# Nanobody variants against the UPF0102 protein Flexsi_2194

The binder covers a patch of the bacterial UPF0102 protein Flexsi_2194 made of β-strands, helical segments and loops. The surface mixes aliphatic and aromatic side chains with polar and charged ones. All structures and binding effects described here come from a structure prediction model, not from laboratory measurement.

Target sequence: MFTQKRGKEGEKKAEQFLRKKGYQIIARNYRTPVGEIDIIAEKNGELVFIEVKKRSSSKFGIGAEAVTAQKQNKIIRSAQLYMKRFCEGETNCRFDVISIDAKNIRHIENAFTA

Starting nanobody: QVQLVESGGALVQPGGSLRLSCAASGFSPFYPAMRWYRQAPGKEREWVAYIDLINGDTSYEDSVKGRFTISRDDARNTVYLQMNSLKPEDTAVYYCAKGYPDDDSEELMSWGQGTQVTVSS

Numbering is sequential along each chain and follows no antibody scheme. Each candidate is built on the incumbent, the best design so far, and is compared with it. Mutations carry forward only when a candidate becomes the incumbent.

## D103L

Following D103L, predicted binding to the target is reduced. Asp103 in the binder's CDR3 lies against target Gln24 and hydrogen-bonds to it. A leucine side chain cannot make that bond, which may explain why the candidate has no reliable predicted pose.

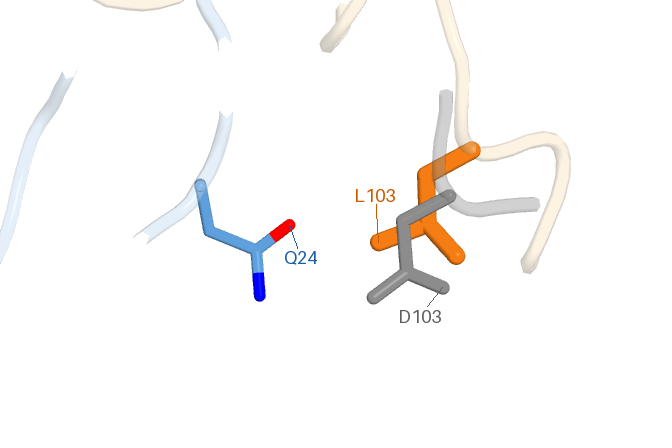
D103L beside target Gln24, with the old side chain in gray, the new one in orange and the target in blue. In every panel, a dashed line is a polar contact in that particular model; a bond that most other predictions lack is treated as absent in the text.

## P32L + Y100H

Per the model, P32L + Y100H probably impairs recognition of the target. Binder Pro32 (CDR1) and Tyr100 (CDR3) both rest on target Ile26, and the tyrosine also touches Gln24 and hydrogen-bonds to Glu42. With both replaced, placement becomes uncertain, and their effects cannot be separated here.

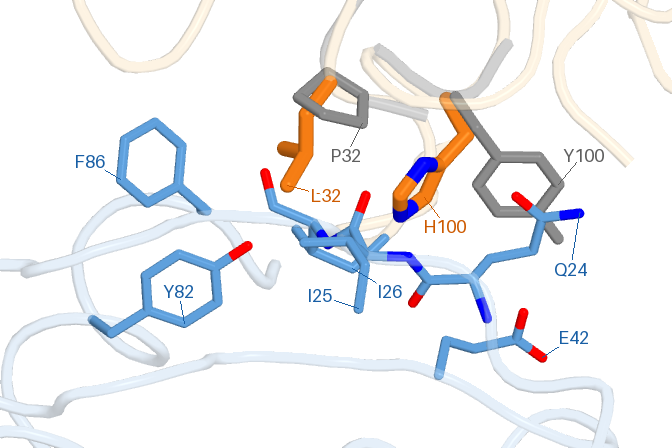
P32L + Y100H laid onto the incumbent's pose, near target Gln24, Ile26, Glu42 and Phe86.

## P29E

The predicted outcome of P29E is a less stable complex. Pro29 in CDR1 sits against target Cys87 and makes a backbone hydrogen bond with Tyr82, whereas the glutamate candidate finds no settled position. Swapping a rigid ring for a flexible, charged chain plausibly loosens this loop.

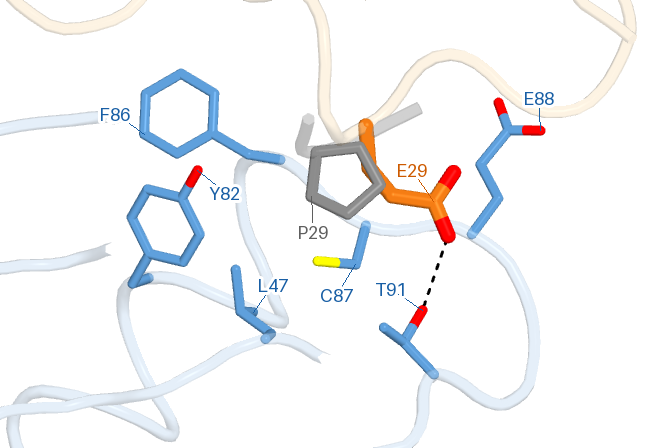
P29E among target Leu47, Tyr82, Cys87 and Glu88.

## P32V

P32V is predicted to render the nanobody a weaker binder. Binder Pro32 touches target Ile26, and with valine there the model cannot place the nanobody with confidence. Both residues are small and nonpolar, so the difference may lie in shape or loop geometry.

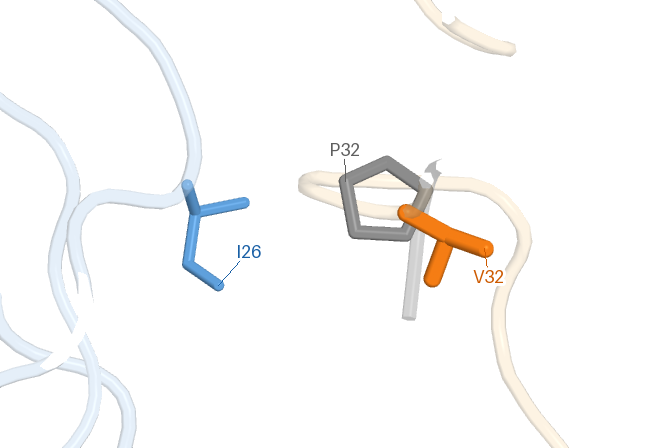
P32V superposed on the incumbent's pose, beside target Ile26.

## Y100L + D102Q

When Y100L + D102Q is introduced into the incumbent, modelled binding is weakened. Leucine lacks the hydroxyl that binder Tyr100 can offer target Glu42, and neutral glutamine cannot keep the salt bridges from binder Asp102 to target Arg19 and Arg28. No dependable pose emerges, and either CDR3 mutation could be responsible.

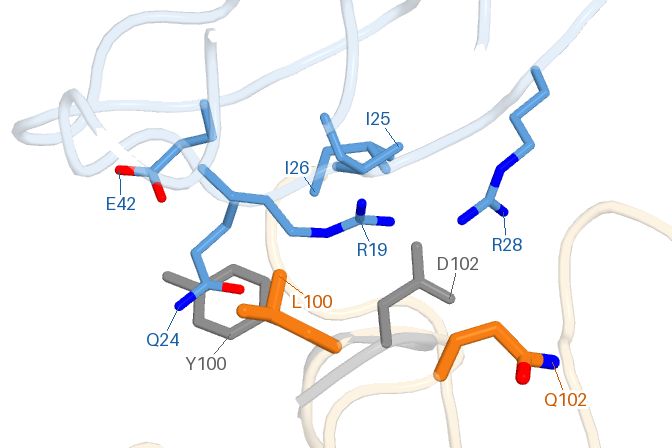
Y100L + D102Q laid onto the incumbent's pose, with target Arg19, Ile26, Arg28 and Glu42.

## S28G + D103G

Following S28G + D103G, computed binding is reduced. Ser28 in CDR1 only grazes target Phe86, while Asp103 in CDR3 hydrogen-bonds to target Gln24. Glycines remove these side chains and add backbone freedom to both loops, and either effect could underlie the uncertain placement.

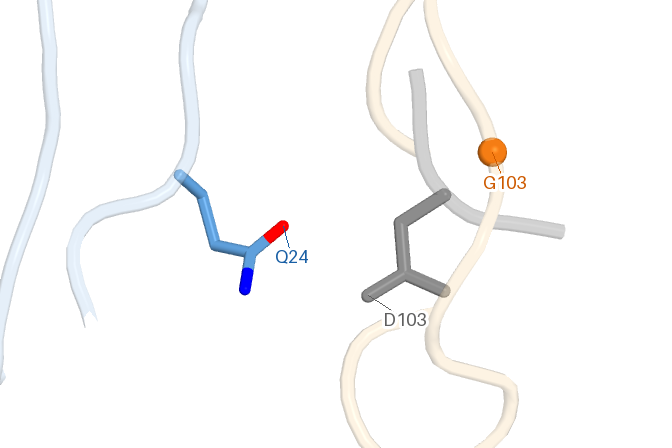
The D103G mutation next to target Gln24.

## I54M

Per the model, I54M probably weakens recognition of the target. Ile54 in CDR2 nestles among target Ile26, Ala27, Tyr30, Tyr82 and Phe86. Methionine is also hydrophobic but yields no clear binding mode, suggesting that this pocket prefers a compact, branched side chain.

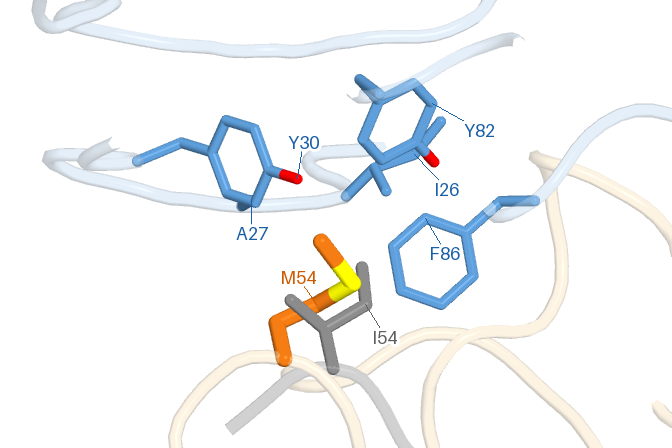
I54M amid target Ile26, Ala27, Tyr30, Tyr82 and Phe86.

## P29W

The modelled outcome of P29W is a destabilized complex. The contacts of binder Pro29 with target Tyr82 and Cys87 give way to an ill-defined pose. Since a large aromatic and an acid both lose here, proline's small size or backbone restraint is probably what matters.

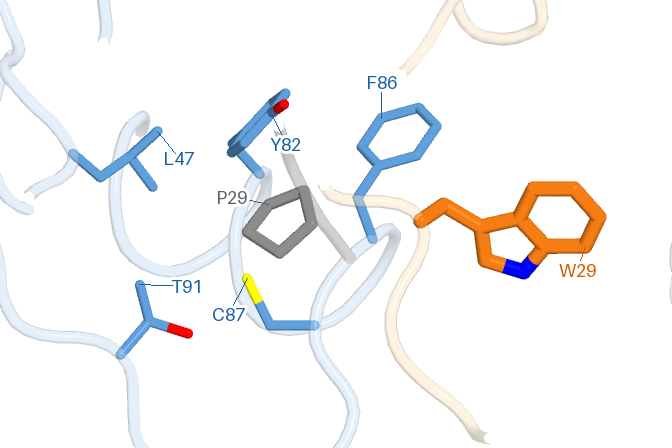
P29W superposed on the incumbent's pose, near target Leu47, Tyr82 and Cys87.

## L53Y

L53Y renders the binder less potent in predicted binding. Leu53 in CDR2 merely brushes target Phe86, yet the tyrosine candidate cannot be positioned reliably. So light a contact does not explain the loss.

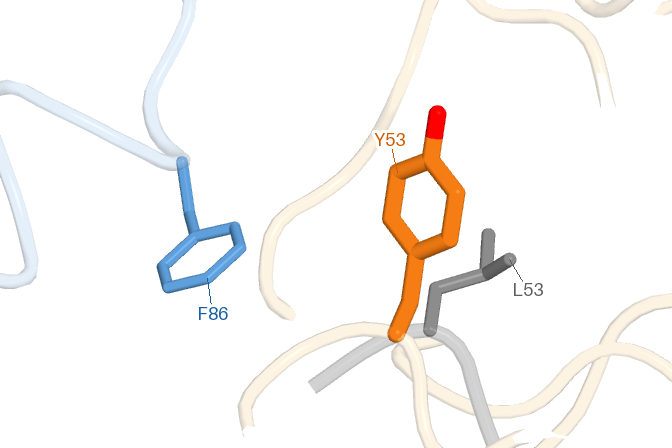
L53Y beside target Phe86.

## D102Y

When D102Y is introduced, predicted binding is greatly improved, and this candidate becomes the incumbent. Asp102 in CDR3 forms salt bridges with target Arg19 and Arg28 but also lies near the like-charged Glu15. Tyrosine gives up the bridges and lies against target Ile25 and Arg28. Its broad ring suits both an aliphatic side chain and an arginine, and this packing, perhaps with relief of charge repulsion, seems to outweigh the lost ion pairs.

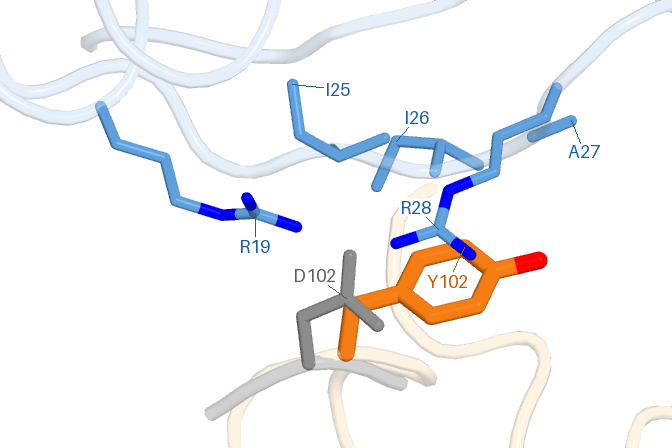
D102Y with target Arg19, Ile25 and Arg28.

## Y100Q

Following Y100Q, expected binding is sharply reduced. Binder Tyr100 covers target Gln24 and Ile26 while hydrogen-bonding to Glu42. Glutamine can also form hydrogen bonds, but the candidate has no trustworthy pose, which points to a need for the ring's surface and reach.

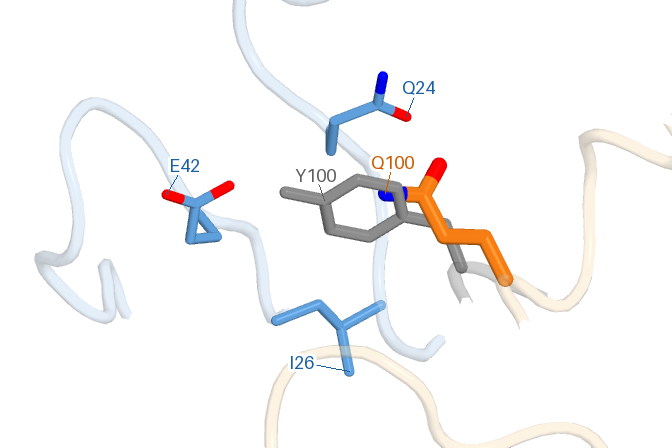
Y100Q facing target Gln24, Ile26 and Glu42.

## Y102E

Per the model, Y102E probably impairs recognition. Glutamate trades the tyrosine's packing against target Ile25 and Arg28 for salt bridges to Arg19 and Arg28, and returns a negative charge to the vicinity of Glu15. Binder Leu53 gains a backbone hydrogen bond with target Arg85, evidently without making up the difference. Both acids thus rank below tyrosine, despite the neighbouring arginines.

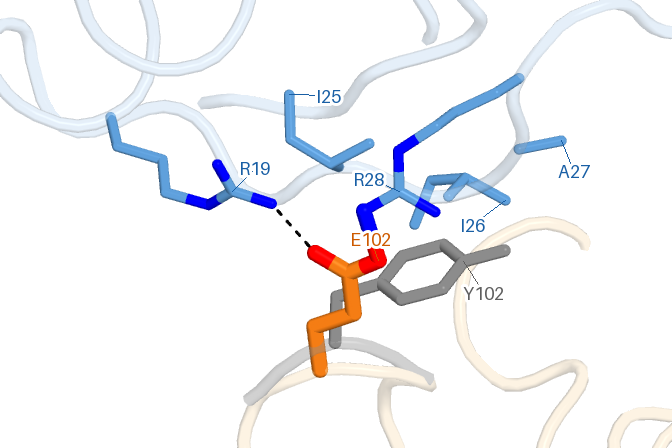
Y102E near target Arg19, Ile25 and Arg28.

## P101F

The computed outcome of P101F is a strongly destabilized complex. Pro101 in CDR3 rests on target Ile26, and phenylalanine leaves the binding mode unresolved. The larger ring may not fit, or the proline may be needed to orient the tyrosines on either side.

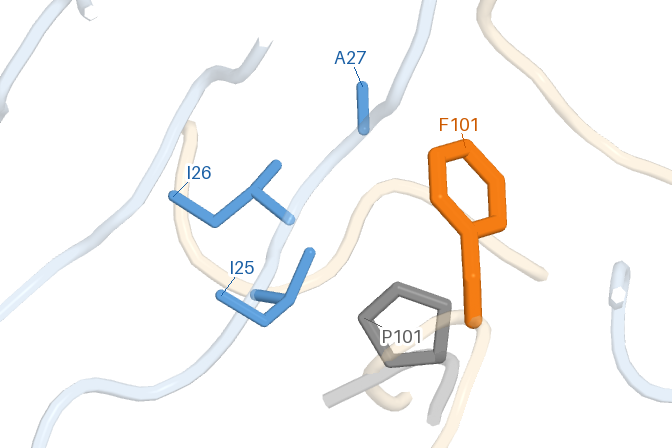
P101F alongside target Ile25, Ile26 and Ala27.

## Y100F + Y102I

Y100F + Y102I is predicted to render the nanobody a far weaker binder. Phenylalanine at binder position 100 has no hydroxyl for target Glu42, and isoleucine at 102 removes the ring lying on target Ile25 and Arg28. The candidate is not placed with any certainty, and each mutation's share is unknown.

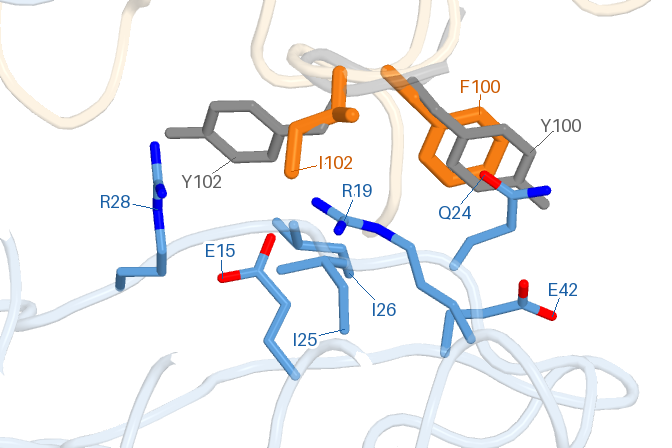
Y100F + Y102I with target Ile25, Ile26, Arg28 and Glu42.

## P32V + E107S

When P32V + E107S is introduced, modelled binding is improved, and both mutations join D102Y in the new incumbent. Binder residue 32 shifts its contact from target Ile26 to Phe86, and binder Leu53 gains a backbone hydrogen bond with target Arg85. Residue 107 in CDR3 makes no lasting target contact as either glutamate or serine.

P32V alone loses in the starting design. Valine may therefore depend on Tyr102 or Ser107, or E107S may supply the benefit indirectly; this candidate does not distinguish those readings.

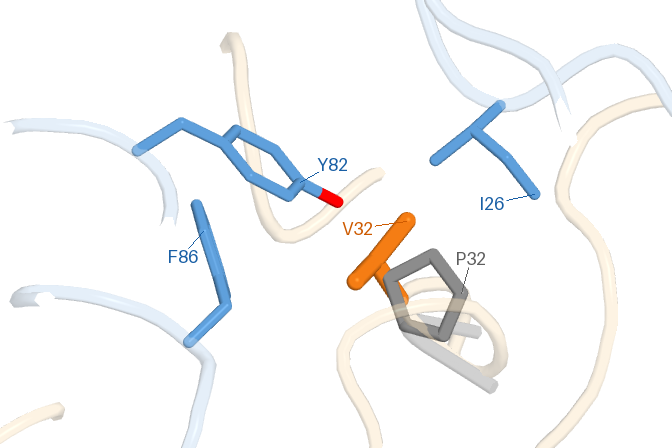
The P32V mutation among target Ile26, Tyr82 and Phe86.

## Y50R + Y102H

Following Y50R + Y102H, predicted binding is essentially unaltered, so the incumbent stays. Tyr50 in CDR2 touches target Phe2, whereas arginine finds no consistent partner. In this incumbent, binder Tyr102 contacts target Gln4, Ile25 and Arg28 and makes a backbone hydrogen bond with Arg19. Histidine keeps the packing on Ile25 and Arg28 and hydrogen-bonds to the latter. Another flat ring thus appears acceptable, though the mutations could be offsetting each other.

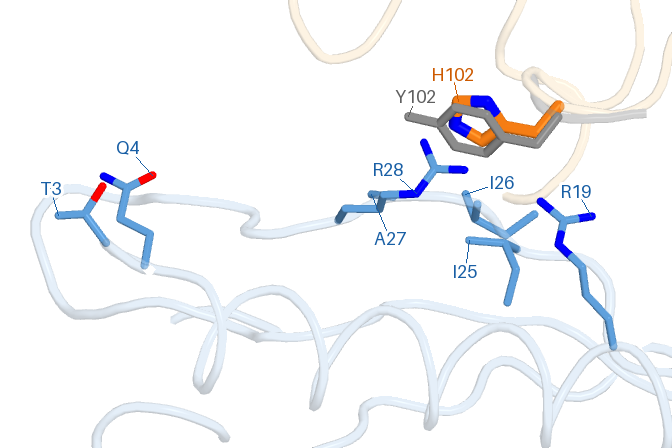
The Y102H mutation with target Gln4, Arg19, Ile25 and Arg28.

## Y31H

Per the model, Y31H probably enhances recognition of the target, and it is carried forward. Neither tyrosine nor histidine at this CDR1 position keeps in touch with the target, and binder Phe27 loses a backbone hydrogen bond with target Glu88. The contacts do not account for the gain.

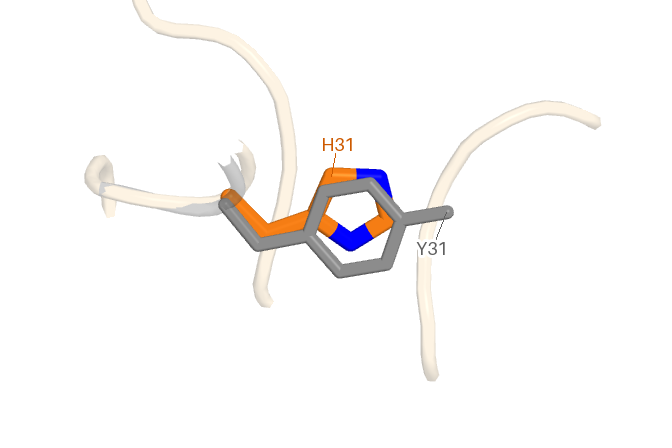
Y31H, with no target residue close enough to be drawn.

## Y31H + P32V + D102Y + E107S

The best design of the series carries these four mutations. It is predicted to bind far better than the starting nanobody, and its interface is modelled with confidence.

Final nanobody: QVQLVESGGALVQPGGSLRLSCAASGFSPFHVAMRWYRQAPGKEREWVAYIDLINGDTSYEDSVKGRFTISRDDARNTVYLQMNSLKPEDTAVYYCAKGYPYDDSESLMSWGQGTQVTVSS

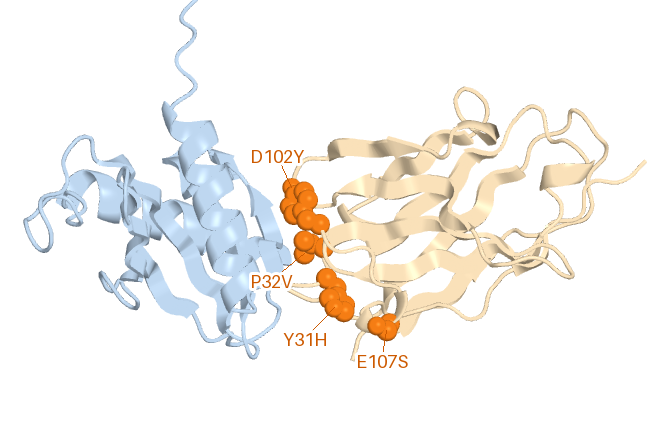
The whole final complex, with the target in pale blue, the binder in pale orange and the mutated side chains as orange spheres.

## What this target wants from a binder

In CDR3, the predictions favor rings laid over the target's strand from Gln24 to Arg28. Binder Tyr100 combines packing with a hydrogen bond to target Glu42, Pro101 sits on target Ile26, and Asp103 gives target Gln24 a polar partner. Binder position 102 offers the largest gain and does best with an aromatic ring against target Ile25 and Arg28: tyrosine, or possibly histidine.

Around target Tyr82 and Phe86, the predictions favor compact nonpolar side chains, notably binder Pro29 and Ile54, with Leu53 and Ile54 making backbone hydrogen bonds to target Arg85. Binder Val32 is favored only in the company of Tyr102 and Ser107, and His31 helps without a steady contact. The final interface also places binder Phe27 on target Glu88, Phe30 against target Leu47 and its neighbours, and framework Asp74 in a salt bridge with target Arg85, although no candidate tests these positions.

The predictions argue against replacing binder Pro29 or Pro101, putting longer or bulkier side chains at 53 or 54, removing the ring at 100, or making 103 nonpolar. They also disfavor an acid at 102, where salt bridges to the target's arginines appear to be worth less than a well-packed ring.